# A minibinder for integration host factor subunit beta

The starting design is a 74-residue minibinder modelled with its first two helices against a largely helical surface of integration host factor subunit beta, part of a bacterial DNA-bending protein.

Target sequence: MTKADIVESIASQTGLTKVETKAVVEGVFTSIKDALAEGQRIELRGFGVFTVKSRKSRLARNPRTGAPVSLEKRYVPVFKTSPEFQDRVDADMKDPKPKAAKAPKVAKAAKVKKAKKATK

Starting design: SAEELRRLVERIYRALRDLARENGNRGLLELLLPSADTVVRILGRERGMSDAEIEAVARSAQRMAERVLREANQ

The predicted pose of the binder on its target:
């Protein structure tokens, strides 16, 4: 599943154009990345939390001052799912919905509609 | 024009809000608010609007998004 598939699905469900939908999808991801790059926290109820964590902070001594220093501090964007999200995924995996892999079959279904030659 | 862009973004936000509410997708609803400025800028550039026009709409985008997201479904 690609970004284009997500855009198409939302556009179909809302009646928005693909251009309009793509602008929102891209806007959402850009906003998240920008906020995290600024060190902000993004809490999305029912979905999860985006934060920035520092990794592998170790104390060493500056040979010049003797003061403690972290040898290598990295900032890493992380996402933690909410319990509701986790529960939804677990439930759906145990009781699979009708196959929504329509993206490959969408072209085939569209061909059938265009043909207007229903066998029914 | 700035007015056309504002109306367009508002209609987009209503449509996505309604979809998210129907599906119980609270994450989408919460993502829409911080995205408003960026969505305005992307759509404004797609429409060939000047930076000044885009900025005028972007300055009110967050308030528009907050209003739309607090409205009951139409």
């Amino acid at each position: 599943m690609t970004k284009a598939d997500i855009v198409e699905s939302i556009a179909s469900q809302t009646g928005l154009t693909k251009v309009e939908t793509k602008a929102v999808v891209e806007g959402v991801f850009t906003s998240i990345k920008d906020a995290l790059a600024e060190g902000q926290r993004i809490e999305l109820r029912g979905f999860g939390v985006f934060t920035v964590k520092s990794r592998k902070s170790r104390l060493a001594r500056n040979p010049r001052t003797g003061a403690p220093v972290s040898l290598e501090k990295r900032y890493v964007p992380v996402f933690k799912t909410s319990p509701e999200f986790q529960d939804r995924v677990d439930a759906d995996m145990k009781d699979p919905k009708p196959k929504a892999a329509k993206a490959p079959k969408v072209a085939k279904a569209a061909k059938v509609k265009k043909a207007k030659k229903a066998t029914k | 024009s700035a007015e056309e862009l504002r109306r367009l973004v508002e209609r987009i936000y209503r449509a996505l809000r309604d979809l998210a509410r129907e599906n119980g997708n609270r994450g989408l609803l919460e993502l829409l608010l911080p995205s408003a400025d960026t969505v305005v800028r992307i759509l404004g550039r797609e429409r060939g609007m000047s930076d000044a026009e885009i900025e005028a709409v972007a300055r009110s985008a967050q308030r528009m998004a907050e209003r739309v997201l607090r409205e009951a479904n139409q």

Binder helix 1 lays L8, I12, A15, L16 and L19 across target Q13, T14, L16, E20 and V24. Helix 2 follows the target helix from A23 to I32, and its first residues reach target L44, R45 and E84.

All structures and binding outcomes here are computed predictions, not laboratory measurements. Each variant is made from the current lead, initially the starting design, and compared with it. Residues belong to the binder unless marked as the target's.

## The two contact helices

Q: How should the I42E variant rank against the starting design?

A: Below it in predicted binding. I42 rests against target A23 and E26. Glutamate keeps the alanine contact but brings its negative charge close to target E26, so repulsion is the likely cost.

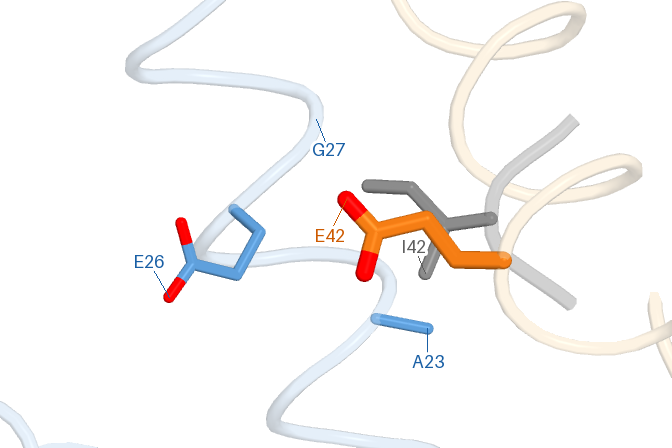
I42E, with the old side chain in gray, the new one in orange, and target A23, E26 and G27 in blue. The close-ups each come from a single predicted structure, whose polar contacts are dashed; the text goes by what most predictions agree on, which may be fewer bonds.

Q: How would L16F/L19F change engagement with the target?

A: It greatly strengthens predicted engagement, and this variant becomes the current lead. F16 keeps the leucine's contacts with target L16 and V24 and adds target I10 and T21. F19 retains target Q13 and T14 and also reaches I10, while binder V39 gains target A23. The larger rings seem to fill this mostly nonpolar patch better, though their contributions cannot be separated.

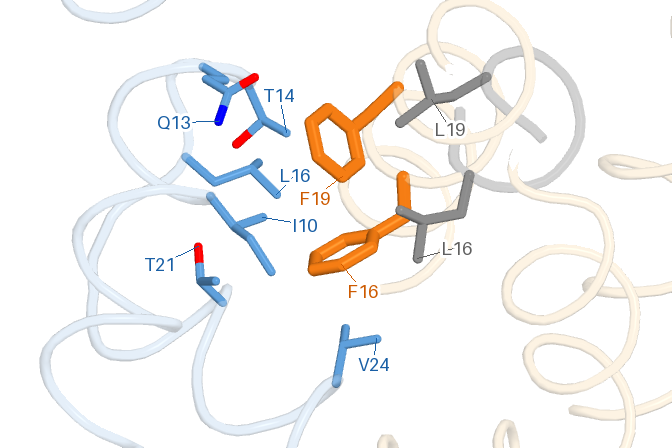
L16F/L19F beside target I10, Q13, T14, L16, T21 and V24.

Q: Could you say whether F16Y/F19Q is a favourable change?

A: No, it is predicted to be highly unfavourable. The phenylalanines cover the patch around target I10, whereas this variant cannot be placed reliably on the target. Burying more polar groups may be costly, but there are no dependable new contacts to confirm that.

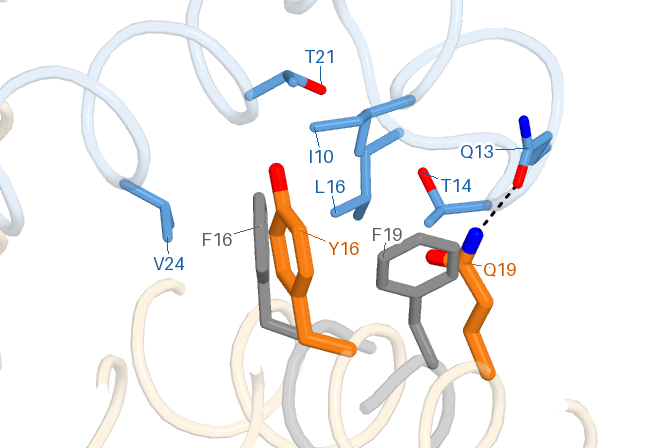
F16Y/F19Q with target I10, Q13, T14, L16, T21 and V24.

Q: Would the I12V/S35H variant bind less well than the current lead?

A: Yes, far less well in the prediction. V12 still touches target L16 and E20. H35 keeps a hydrogen bond to target S31, but leaves target V28 to lie against S31 and D34. Binder P34 loses its backbone hydrogen bond to target S31, and T38 loses target T30. Crowding by histidine is plausible, although the valine may contribute.

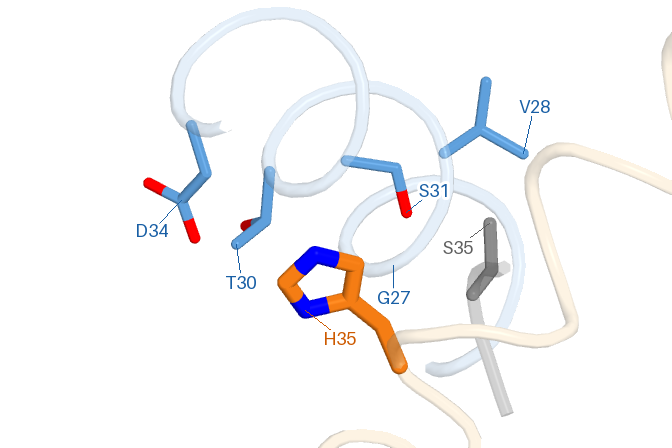
S35H with target G27, V28, T30, S31 and D34.

Q: Is the binder improved by E4D/F19Y?

A: It appears not; predicted binding is about the same, so the lead stays. Position 4 has no lasting target contact either way, and tyrosine meets target I10, Q13 and T14 as phenylalanine does. The salt bridge from E30 to target R45 disappears without evident cost.

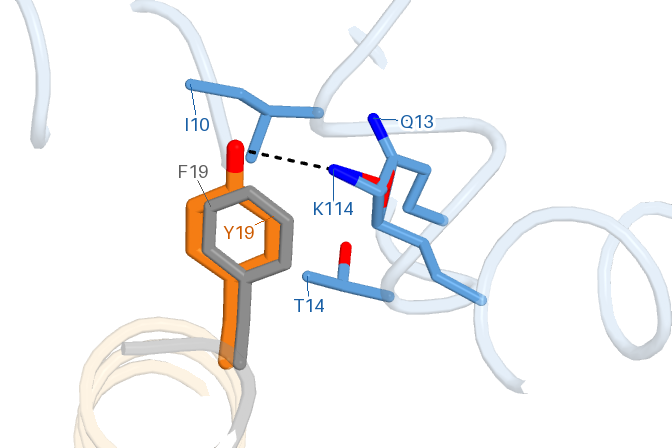
F19Y with target I10, Q13 and T14.

## The target strand and the helical face

Q: What is the predicted effect of E30Q on binding?

A: Positive, and E30Q joins the current lead. E30 forms a salt bridge with target R45 and a hydrogen bond to its backbone. Glutamine gives up the salt bridge, but bonds to the backbone of both target E43 and R45 and rests against target L44 and R45. An amide can donate as well as accept hydrogen bonds, which probably suits this exposed backbone.

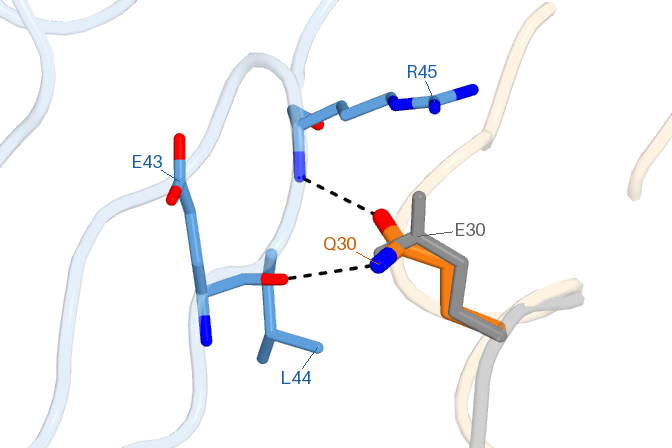
E30Q beside target E43, L44 and R45.

Q: Where should the A15L/F19V variant rank against the current lead?

A: Far below it in predicted binding. L15 keeps target L16 and adds target V112, but V19 abandons target I10, Q13 and T14 and only grazes target K105. The binder shifts, with F16 losing target T21 and L43 gaining target V19 and E20. Losing the ring is a likely cause, though bulk at position 15 may also matter.

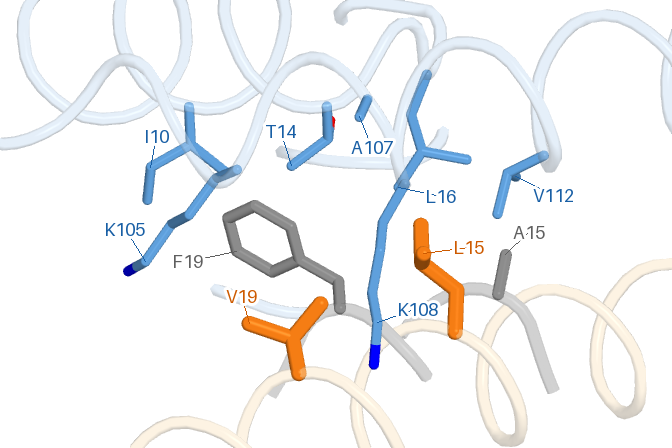
A15L/F19V with target I10, T14, L16, K105 and V112.

Q: How would L8V alter engagement with the target?

A: It leaves modelled engagement essentially unchanged and is not kept. Both leucine and valine merely brush target E20, so there seems little to lose.

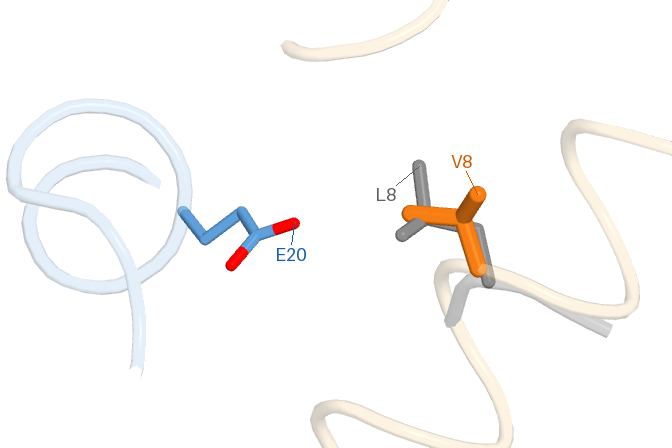
L8V with target E20.

Q: Is G27Y/S35Q a favourable change for binding?

A: No, it is computed to be strongly unfavourable. Y27 settles against target L44 and F47, where glycine makes only glancing contacts. Q35 touches target G27, T30 and S31 but lacks serine's hydrogen bonds to target G27, V28 and S31. The binder moves, bringing L32 onto target V24 and V28, while R26 loses its packing and Q30 its hydrogen bond with target R45. Either enlargement could drive the shift.

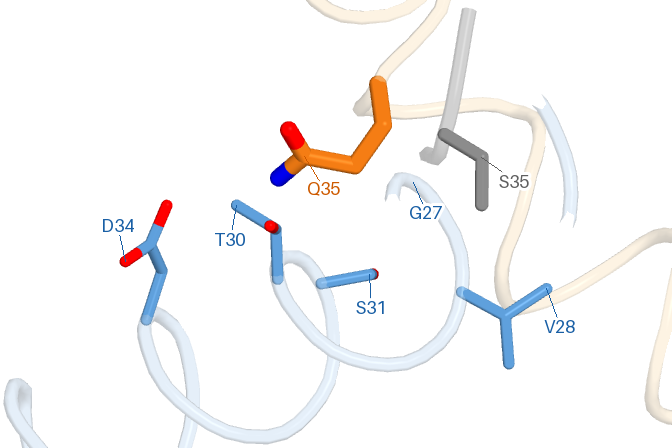
S35Q with target G27, V28, T30, S31 and D34.

Q: Would the R11Q/F16L variant bind less well than the current lead?

A: Yes, it is expected to bind less well. Q11 loses arginine's salt bridge to target E20, and leucine at 16 keeps target L16 and V24 but no longer reaches target I10 or T21. The binder shifts, and F19 also loses target I10. Both the missing charge pair and the reduced packing could contribute.

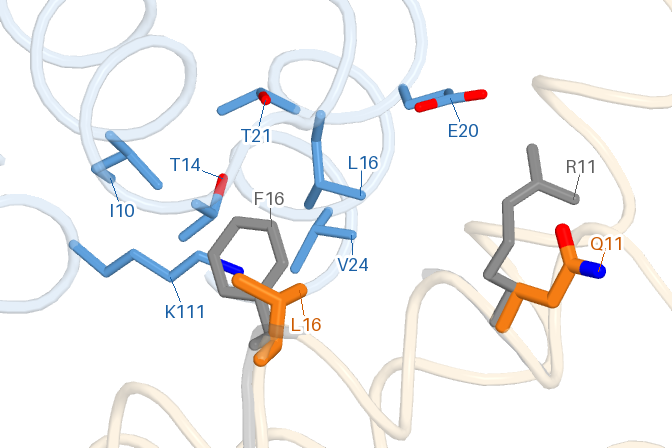
R11Q/F16L with target I10, L16, E20, T21 and V24.

## Helix 2 and the interface rim

Q: Does G24W/P34L improve the binder?

A: Apparently not; predicted binding hardly changes, and neither substitution is kept. Loop position 24 makes no stable target contact as either residue. L34 lies against target S31 as proline does, without the backbone hydrogen bond. S35 loses its bonds to target G27 and V28, perhaps offset by its new packing with target V28 and a bond from T38 to target S31.

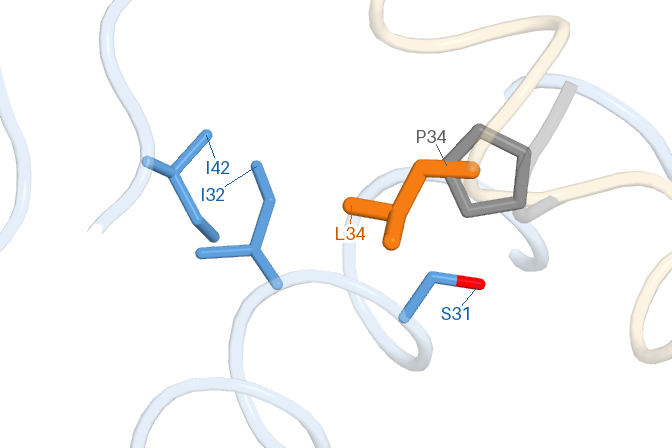
P34L with target S31, I32 and I42.

Q: What is the predicted effect of L8S on binding?

A: Neutral, so L8 stays. Serine, like leucine, only skims target E20, suggesting that this peripheral position need not be hydrophobic.

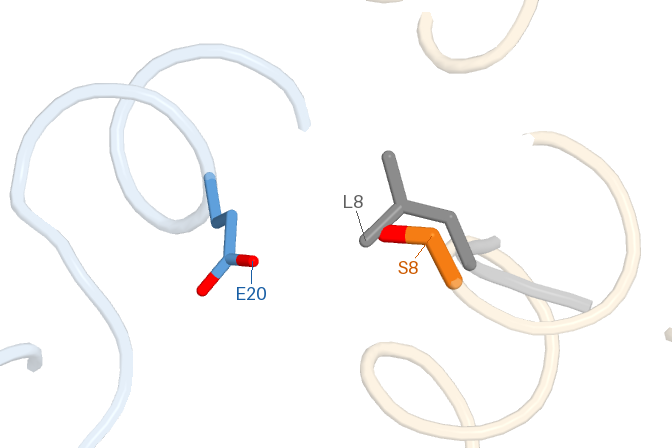
L8S with target E20.

Q: How should the R26L/L31I variant rank against the current lead?

A: About level in predicted binding, and the lead is unchanged. L26 still lies against target R45 but loses the salt bridge to target E84. I31 preserves leucine's contacts with target V28, I32 and L44, and binder G27 gains a backbone hydrogen bond with target R45. The salt bridge seems dispensable in this setting.

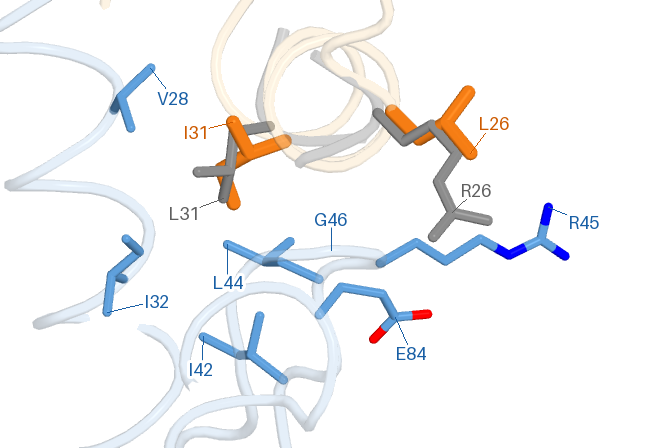
R26L/L31I with target V28, I32, L44, R45 and E84.

Q: How would L31N change engagement with the target?

A: It sharply weakens predicted engagement. Leucine sits among target V28, I32 and L44, whereas asparagine keeps only L44 of that group and bonds to the backbone of target R45. The binder shifts, F16 losing target T21, F19 target I10, and R26 target R45. A new hydrogen bond apparently cannot replace this hydrophobic anchor.

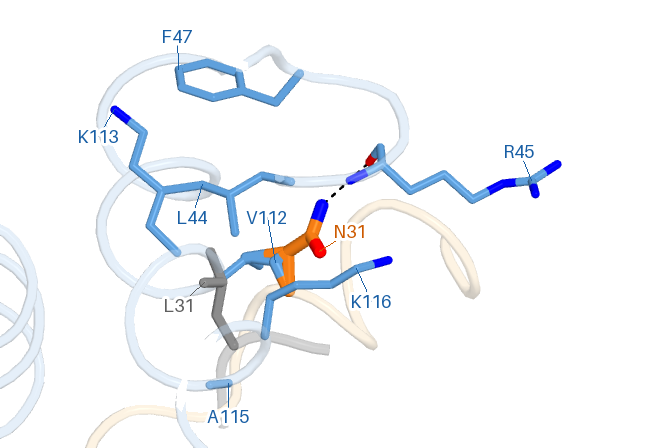
L31N, with the old binder laid onto the new pose, beside target L44, R45 and F47.

Q: Could you say whether S35L favours binding?

A: No, the prediction is very unfavourable. Leucine touches target G27 and V28 but loses serine's hydrogen bonds, while P34 parts from target S31 and E46 from target V19. Histidine and glutamine here also accompany large losses, suggesting that the helices approach too closely for a bulky side chain.

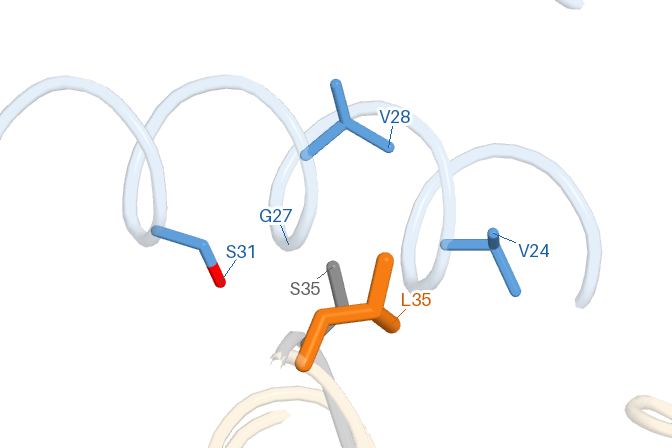
S35L with target V24, G27, V28 and S31.

## Either side of the binder's connecting loop

Q: Would the F19Y variant bind less well than the current lead?

A: No, about as well by prediction, and F19 stays. Either ring contacts target I10, Q13 and T14, so the hydroxyl seems to be accommodated without adding anything.

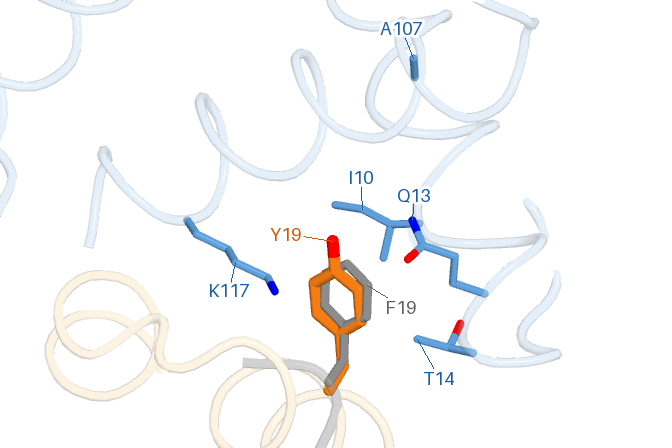
F19Y beside target I10, Q13 and T14.

Q: Is the binder improved by F19T/Q30D?

A: It appears not; predicted binding worsens. T19 keeps target T14 but loses target I10 and Q13. D30 forms a salt bridge with target R45 and still bonds to its backbone, but loses target E43 and L44. The binder shifts, and new hydrogen bonds from N23 to target Q13 and G27 to target R45 apparently fail to compensate. Either shortened side chain could be responsible.

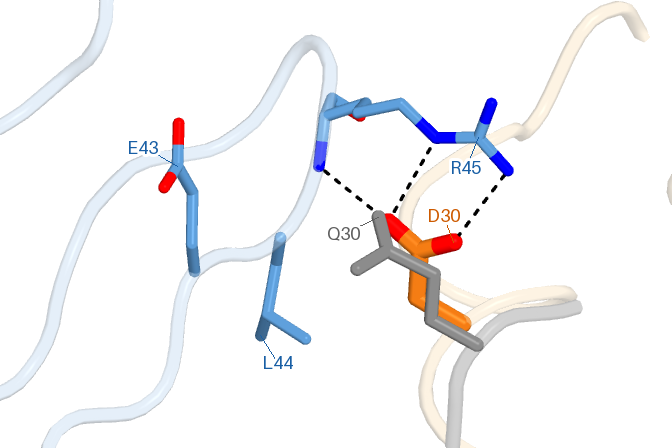
Q30D with target E43, L44 and R45.

Q: What is the predicted effect of G27A/L33P on binding?

A: Positive, and both substitutions enter the current lead. Glycine only grazes the target, while alanine's methyl group rests against target L44 and F47. Position 33 has no persistent contact before or after, and S35 exchanges several hydrogen bonds for packing with target V28. The methyl contact is a plausible explanation, but proline may also help by reshaping helix 2.

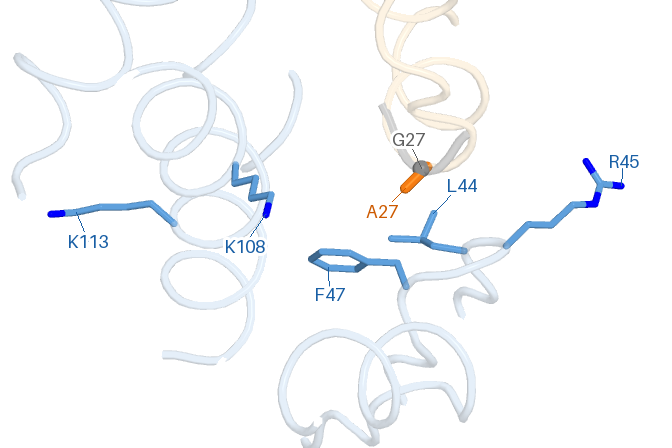
G27A with target L44, R45 and F47.

Q: Where should the N23G variant rank against the current lead?

A: About level in predicted binding, so N23 stays. Glycine removes a faint contact with target Q13 at the end of helix 1. R26 comes near the like charge of target R45, with no evident penalty.

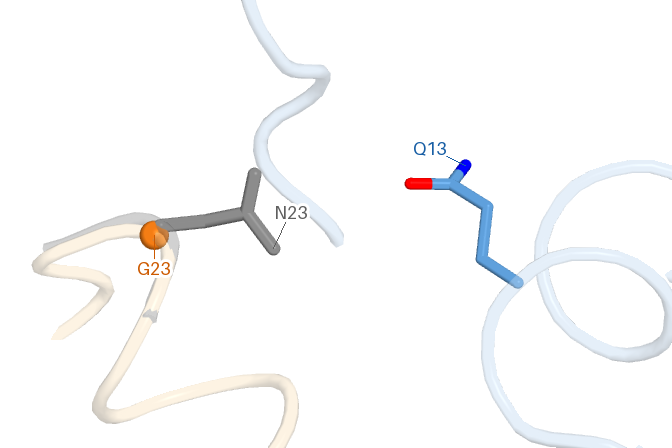
N23G with target Q13.

## The whole interface

The best design carries L16F/L19F/G27A/E30Q/L33P. It is predicted to bind far better than the starting design, with a confidently modelled interface.

Final design: SAEELRRLVERIYRAFRDFARENGNRALLQLLPPSADTVVRILGRERGMSDAEIEAVARSAQRMAERVLREANQ

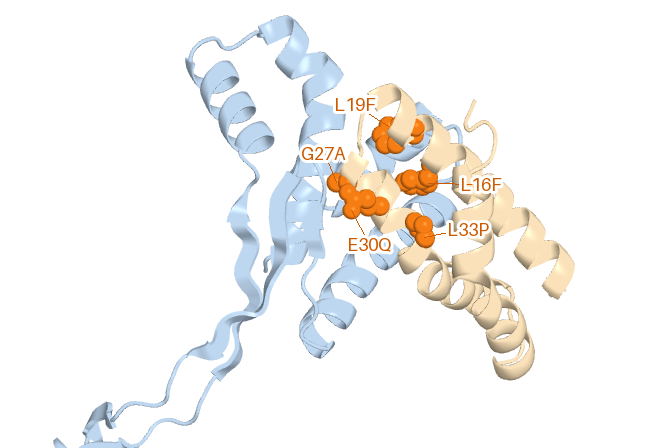
The final complex, with the target in pale blue, the binder in pale orange, and side chains that differ from the start as orange spheres.

The predictions favour a binder that covers two nonpolar patches. Around target I10, they favour aromatic rings on helix 1: phenylalanine at 16, and phenylalanine or tyrosine at 19. Among target V28, I32 and L44, they favour leucine or isoleucine at binder position 31. Nearby, glutamine at 30 suits the backbone of target E43 and R45, and alanine at 27, tested only with proline at 33, meets target L44 and F47. Position 35 fares best as serine, probably more for its small size than for any particular hydrogen bond. Positions 4, 8, 23 and 24 tolerate the substitutions tried.

The same predictions argue against bulk at 35, a polar residue such as asparagine at 31, and a negative charge at 42 beside target E26. Giving up the ring at 16 or 19 also looks costly, although that evidence comes from paired substitutions.